Reading a minibinder interface, swap by swap

The starting design is a helical minibinder of 94 residues, lying against the strands and helices of a surface-adhesin protein E-like domain-containing protein.

Target sequence: MNRLWCLSAVLLLGGCSHGGVQQAPVPQAPPAAPLGMFKVVESPELATYFAANSLGLYQNNPQLRQFYLVNNYAKPAQLSGKPPINSSRAIRVINCERDETAQFGRVYFSEPFAQGVEVMRKEEVPQWAGFPRQSLLGELRNMACGIDAARLGAPPFEAPTH

Starting binder sequence: MSLAERFRERLRRAKREGNPAYFAEYLAMAVEELRELGIPGIDEEMVRFFKEVREKIEEGDERYIRAFREVVLEPEEPGTLREYFEKLRELLRR

Modelled complex:
């Protein structure tokens, strides 16, 4: 059964090429952030959101808080042979006792707010580093650690084991 | 008050009270991520430079703090990361 000829024509017309080039025009307002995502900081090229509904305990440890940070890119990143990248979702863990943090990985998506299709993922060995209390990471720490561990239910996602 | 309103107020306060470490941390992380993605106009020199700026500001270096406030925190108009890099490098040249 040879269906390759018909499928090849359809694939050449694939919608993936639409997403990167036909990103909303400059005058069109960007989509509203999903419920529970709060913009924490931005630059002209990148906006970062805290996904409050992603917050949970890492490995059932009350001193370790896991959550998503979502990055929206102002210009799509173009990778050869892949859909354009418009956002990413990183797993971050904060140690509430030691004021240390690490990134546990990142997934890249074709649409803003970690929507659309997964385009790529980056596996990371967590590298724990301290941070000043009066910093972006310090404000995230205050938010993530300010909720009593006993009030956090089952973690909304499974973070990589390390 | 909602979580979003509380967070926005903390950000406004941090900007107003001149906490350059907040934004220096963010810019260093952002430049590194954008370089990794291959975004045009972001190179390895910029990555190293913004890491240096973050470190110097966290150490309390007054020359770096003043330059960062002028270029990044209090610009007449928002700029690109490349423009911030060029202006900061010129002000910190010695």
């Amino acid at each position: 059964m040879n269906r390759l000829w018909c499928l090849s024509a359809v694939l050449l017309l694939g919608g993936c090429s639409h997403g990167g080039v036909q990103q909303a025009p400059v005058p069109q307002a960007p989509p509203a952030a999903p419920l529970g995502m709060f913009k924490v900081v931005e630059s002209p090229e990148l906006a970062t959101y805290f996904a409050a509904n992603s917050l949970g305990l890492y490995q059932n440890n009350p001193q370790l808080r896991q959550f998503y940070l979502v990055n929206n890119y102002a210009k799509p990143a173009q990778l050869s042979g892949k859909p354009p990248i418009n956002s990413s979702r990183a797993i971050r863990v904060i140690n509430c006792e030691r004021d240390e943090t690490a990134q546990f990985g990142r997934v890249y998506f074709s649409e803003p707010f970690a929507q659309g299709v997964e385009v790529m993922r980056k596996e990371e060995v967590p590298q724990w580093a301290g941070f000043p209390r009066q910093s972006l990471l310090g404000e995230l720490r205050n938010m993530a650690c300010g909720i009593d561990a006993a009030r956090l239910g089952a973690p909304p996602f499974e973070a990589p084991t390390h | 008050m909602s979580l979003a309103e509380r967070f926005r107020e903390r950000l406004r306060r941090a900007k107003r009270e001149g906490n350059p470490a907040y934004f220096a941390e963010y810019l260093a992380m952002a430049v590194e991520e954008l370089r990794e993605l291959g975004i045009p106009g972001i190179d390895e020199e910029m990555v190293r430079f913004f890491k240096e700026v973050r470190e110097k500001i966290e150490e309390g270096d007054e020359r770096y703090i003043r330059a960062f406030r002028e270029v990044v925190l209090e610009p007449e108009e928002p700029g690109t990361l490349r423009e911030y890099f060029e202006k900061l490098r010129e002000l910190l040249r010695r």

Binder helix 1 rests against target F38, V40, E139 and M143. Helix 2 runs from target S135 and L136, across V41, to Y73, R106 and K122, while binder L81 meets target E45. All structures and binding changes here come from computer prediction, not from the lab. Each design is compared with the baseline, the best design so far.

It is through Y26→I + E33→F that the binder is first modified, and its predicted affinity falls. In the baseline, binder Y26 hydrogen-bonds to target T48 and the L46 backbone, while binder E33 forms a salt bridge with target R106 and hydrogen bonds with N71, Y73 and S88. Neither hydrophobic replacement can make those bonds, and the variant has no reliable placement.

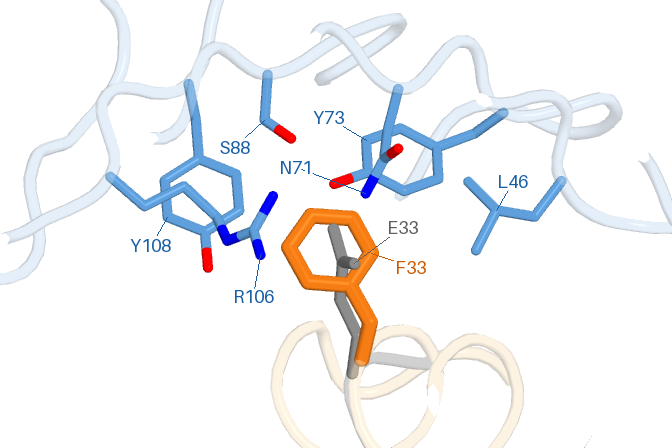
E33→F overlaid on the earlier pose near target N71, Y73 and R106, with the old side chain gray, the new one orange and target residues blue. The close-ups each come from a single predicted structure, whose polar contacts are dashed; the description keeps to bonds found in a majority of the models.

A30→S + E33→R weakens predicted binding. Binder A30 only grazes target L46, whereas arginine at 33 would bring a positive charge up to target R106. Repulsion is a plausible cause, but the swaps come together and the pose is uncertain.

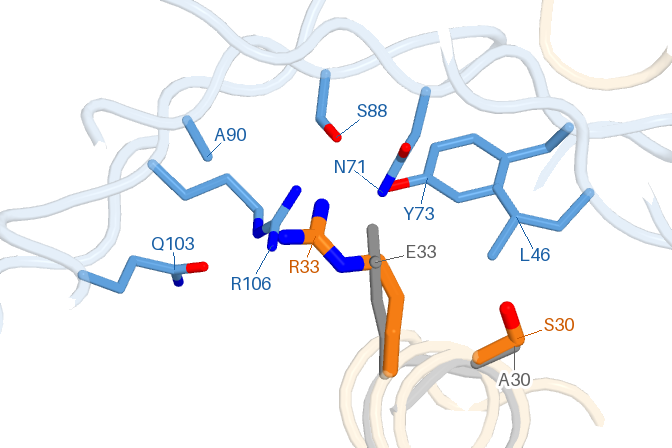
A30→S + E33→R overlaid on the earlier pose near target L46, Y73 and R106.

Owing to F7→Y, the modelled complex weakens. Binder F7 lies against target M143, and tyrosine adds only a hydroxyl, yet no dependable pose emerges. The contacts do not explain why.

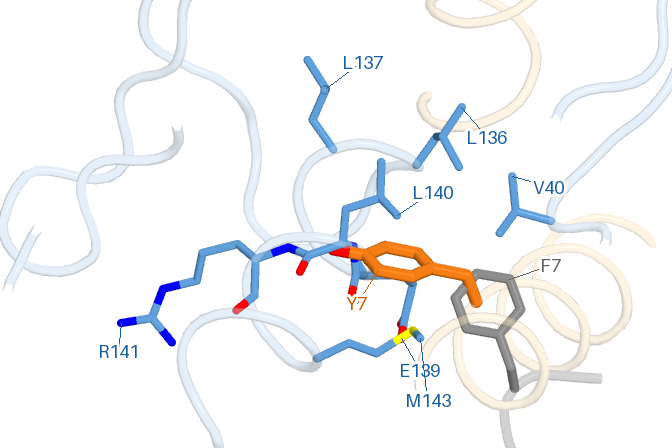
F7→Y overlaid on the earlier pose near target V40, E139 and M143.

Adding F7→Y + A21→L + Y26→F + G79→L should make binding much tighter, and this design becomes the baseline. Binder Y7 now reaches target F38, F50 and A52 as well as M143, and hydrogen-bonds to the M143 backbone. Where binder A21 brushed target Q134, leucine covers P132 and S135. Binder F26 gives up tyrosine's hydrogen bonds but keeps target V41, E42 and L136 and lies against S43 and L46. Binder L79, like the glycine before it, hardly meets the target. No single swap can take the credit, and F7→Y, unfavorable alone, evidently depends on its context.

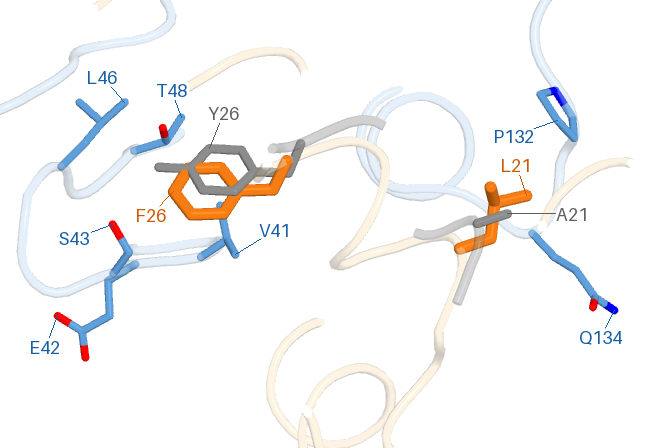
Y26→F and A21→L beside target V41, L46 and P132.

With L37→K, predicted affinity falls sharply. Binder L37 nestles against target Y73, A77 and Y108, while the lysine variant cannot be placed reliably. This largely nonpolar patch probably offers a charged group little in return for shedding its water.

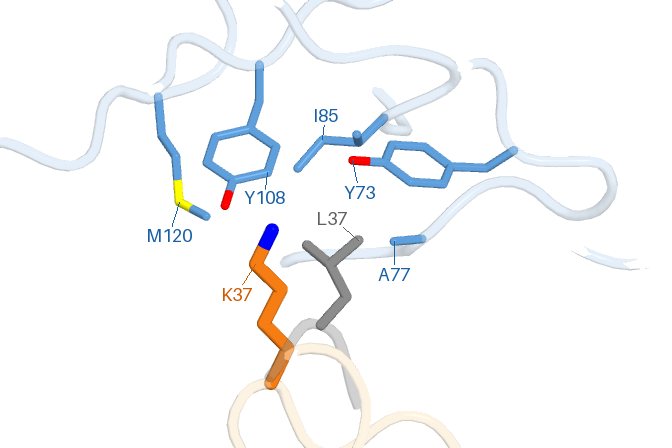
L37→K overlaid on the earlier pose near target Y73, A77 and Y108.

R10→P strengthens predicted binding and is carried forward. Binder R10 leans on target N142, whereas proline makes no lasting contact, and binder E33 loses its hydrogen bonds to target N71 and S88. Proline usually strains a helix, too, so the gain is unexplained.

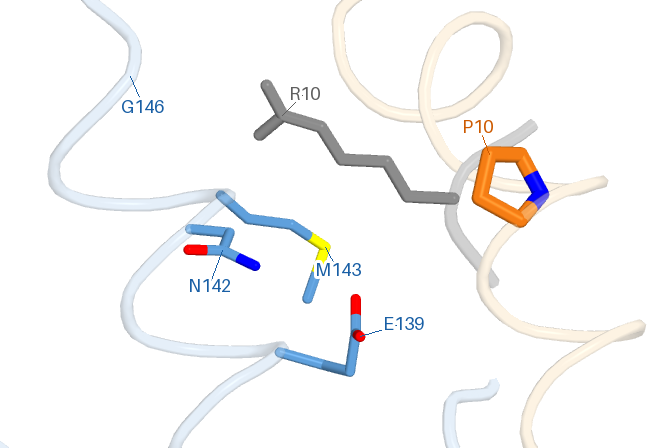
R10→P beside target E139, N142 and M143.

Owing to L3→F + E25→Y, the modelled complex weakens greatly and has no trustworthy pose. Binder L3 touches target A52 in the baseline. Binder E25 hydrogen-bonds to target S135 and the backbone of L136 and L137. A carboxylate suits the exposed backbone NH groups at the start of a helix, a role tyrosine would fill poorly, although either swap may contribute.

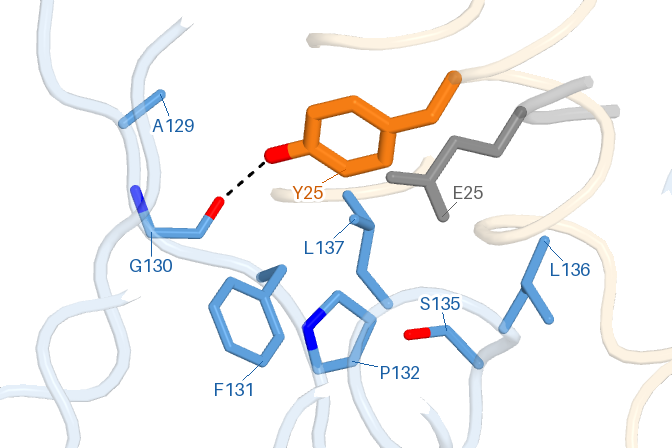
E25→Y beside target S135, L136 and L137.

Adding E33→D + T80→I should make binding much weaker. Binder D33 keeps the salt bridge to target R106 and hydrogen-bonds to N71, Y73 and Y108. Binder I80 meets target P44, where threonine only skimmed E45. However, the binder shifts, parting its L21 from target S135 and its Y22 from V40 and V41. The shorter acid may pull helix 2 out of position, though that swap is not isolated.

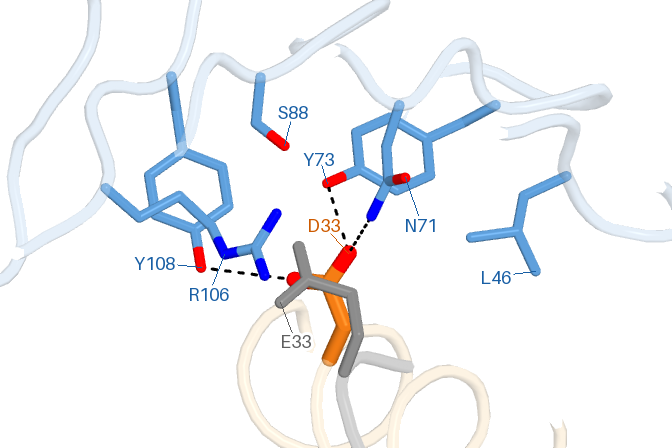
E33→D beside target N71, Y73, R106 and Y108.

Through F23→L + L37→W, predicted affinity drops steeply. Binder F23 has no consistent target contact in this baseline, while L37 fits against target Y73, I85 and Y108. Tryptophan may be too bulky there, or losing F23 may disturb the binder's fold. With the pose uncertain, both remain possible.

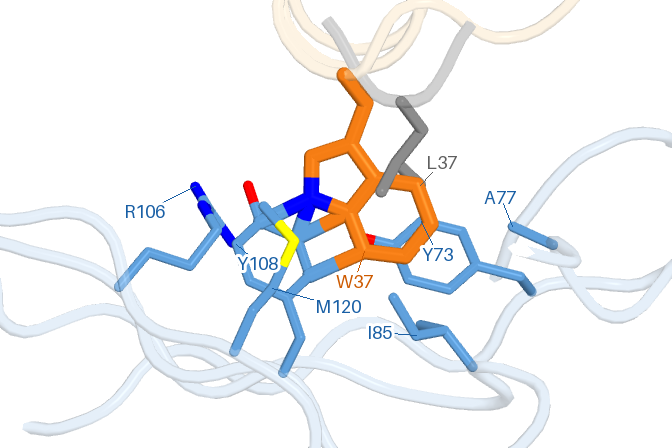
L37→W beside target Y73, I85 and Y108.

L3→F + Y7→K weakens predicted binding. Binder F3 only grazes target F38 and A52, whereas leucine sat against A52. Binder K7 still touches target M143, as Y7 does in this baseline, but puts a charge in greasy surroundings. Since L3→F permits a pose here, E25→Y looks the likelier cause of the earlier loss of one.

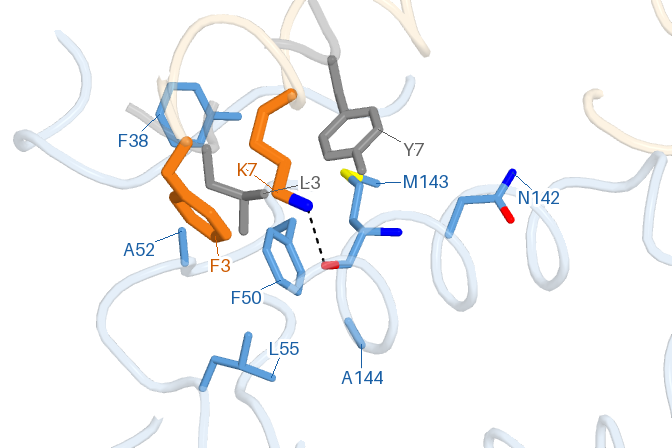
Y7→K + L3→F beside target F38, A52 and M143.

Owing to F26→M + E36→D, the modelled complex weakens substantially. Of target V41, E42, S43, L46 and L136, all touched by binder F26, methionine keeps only V41. Binder D36 falls short of the salt bridge that E36 makes with target K122. The pose also moves, suggesting that ring shape, the acid's reach or both help to seat helix 2.

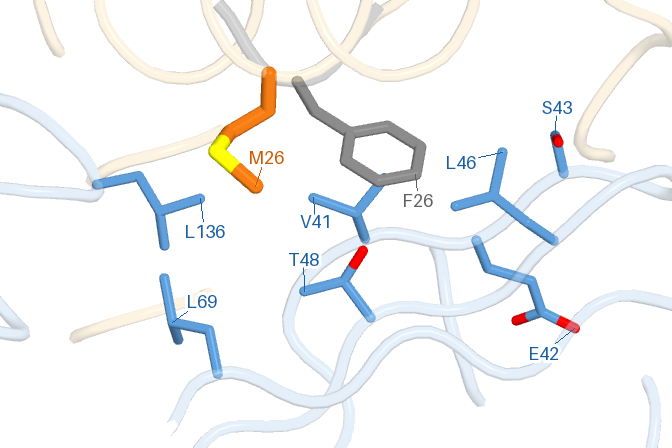
F26→M beside target V41, L46 and L136.

Adding L79→R + L81→I should make binding far weaker. Binder residue 79 stays at the fringe near target P44, and I81 keeps leucine's contact and backbone hydrogen bond with target E45. Yet the binder slides: its N19 gains target P132 and Q134, while its Y22 leaves V40 and V41. The local contacts do not account for the move.

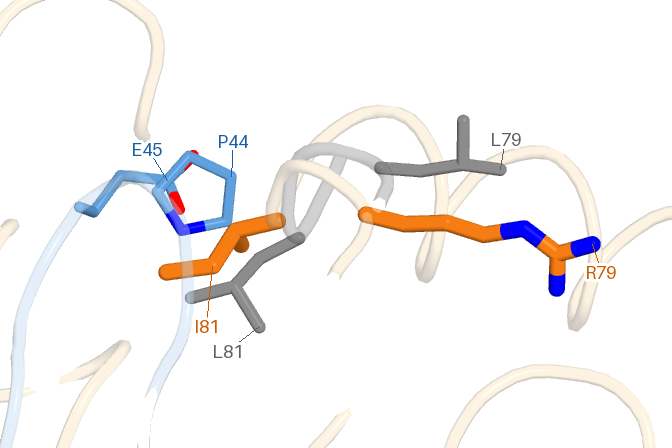
L79→R + L81→I beside target P44 and E45.

With T80→P + L91→A, predicted affinity rises, and both swaps join the baseline. Binder residue 80 stays marginal near target E45, and 91 has no stable target contact before or after. Elsewhere, binder L11 gains target M143 and binder E33 bonds to target Y108, while binder F26 loses target L136. The benefit seems indirect, perhaps from a stiffer loop.

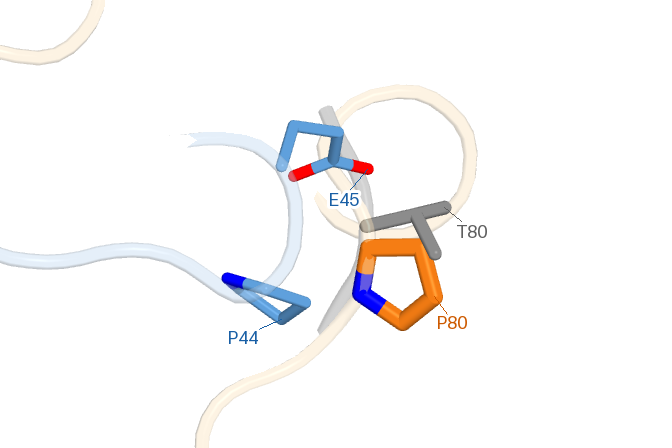
T80→P beside target P44 and E45.

A30→Y + P78→L + P80→K + L81→V greatly weakens predicted binding and leaves no convincing pose. In the baseline, binder A30 sits against target L46, where tyrosine may not fit. Binder P78, P80 and L81 face target P44 and E45, and removing the prolines could loosen that loop. These effects cannot be separated.

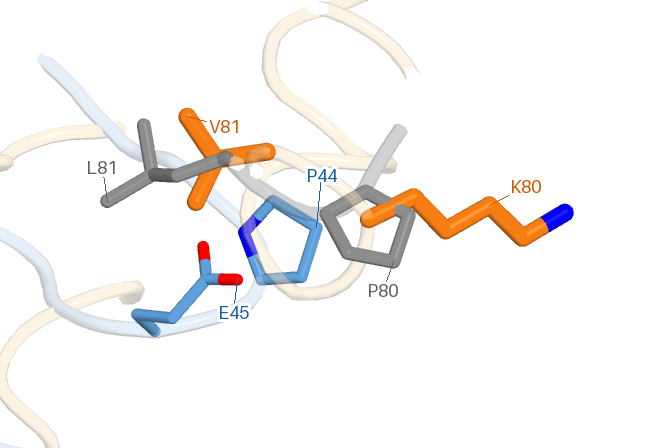
L81→V and P80→K overlaid on the earlier pose near target P44 and E45.

Owing to E58→R + L81→V, the modelled complex strengthens, giving a new baseline. Binder R58 touches target P132 as glutamate did, and V81 holds target E45 as leucine did. Helix 1 readjusts, with binder R8 gaining target F38 and binder P10 gaining E139 and M143, although binder L3, L11 and Y22 give up contacts. The source of the gain is unclear, but valine is evidently tolerated at 81.

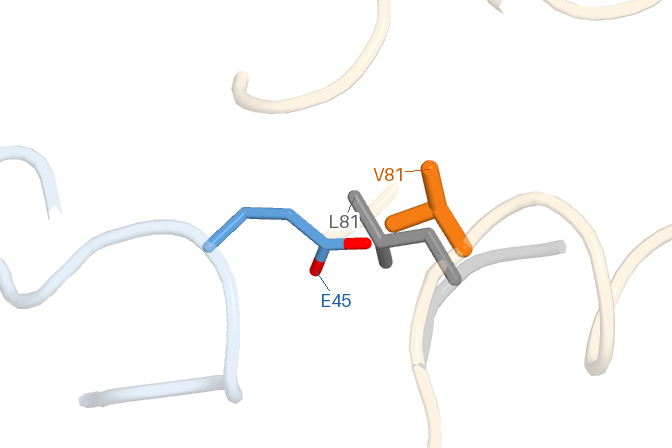
L81→V beside target E45.

Adding E25→R should make binding much weaker. Binder E25's hydrogen bonds to target S135, L136 and L137 vanish, and arginine finds no lasting partner. The pose shifts, and binder Y7 loses target F50 and A52. This lone swap supports the inference that the start of the target helix needs an acceptor, which arginine's side chain cannot supply.

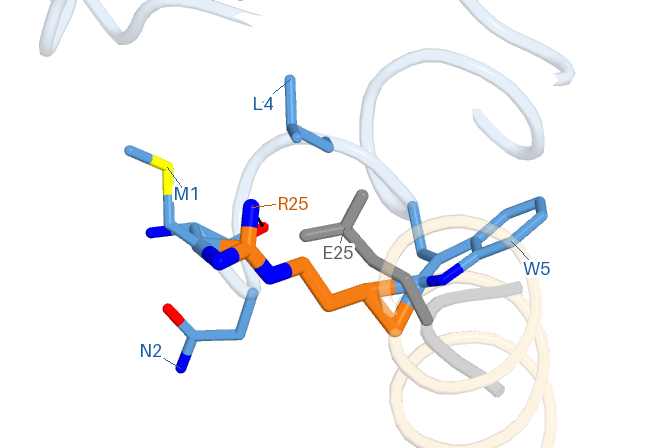
E25→R with the old binder overlaid on the new pose, near target M1, N2, L4 and W5.

The best design overall carries F7→Y + R10→P + A21→L + Y26→F + E58→R + G79→L + T80→P + L81→V + L91→A. It is predicted to bind far better than the start, with a confidently modelled interface.

Final binder sequence: MSLAERYREPLRRAKREGNPLYFAEFLAMAVEELRELGIPGIDEEMVRFFKEVREKIREGDERYIRAFREVVLEPEEPLPVREYFEKLREALRR

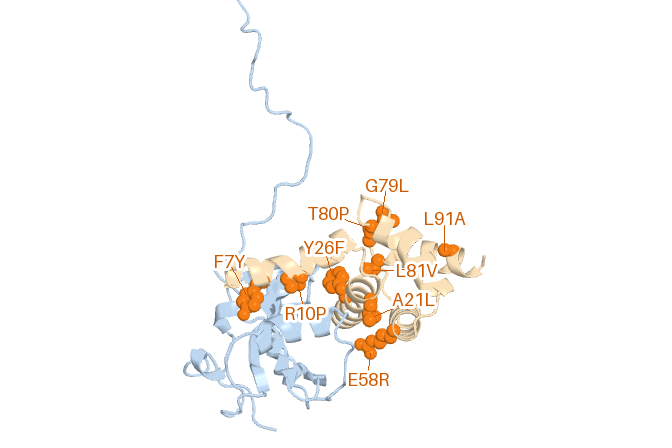
The final complex, with the target pale blue, the binder pale orange and side chains that differ from the start as orange spheres.

For this target, the predictions favor a helix 2 anchored by glutamates: binder E25 at target S135 to L137, E33 at target R106 and Y73, and E36 at target K122. The support is most direct for E25, since the others change only alongside further swaps. Around them, the preferred side chains are an aromatic ring at binder 26 over target V41 and L46, a small residue at 30, and leucine at 37 against target Y73 and Y108. Binder Y22 holds target V40 and V41, and binder Y7, in combination with the accompanying swaps, covers target F38, F50 and M143. The predictions argue against positive charge at binder 25 or 37 and, less directly, against positive charge at 7 or 33, shorter acids at 33 or 36, and extra bulk at 30 or 37.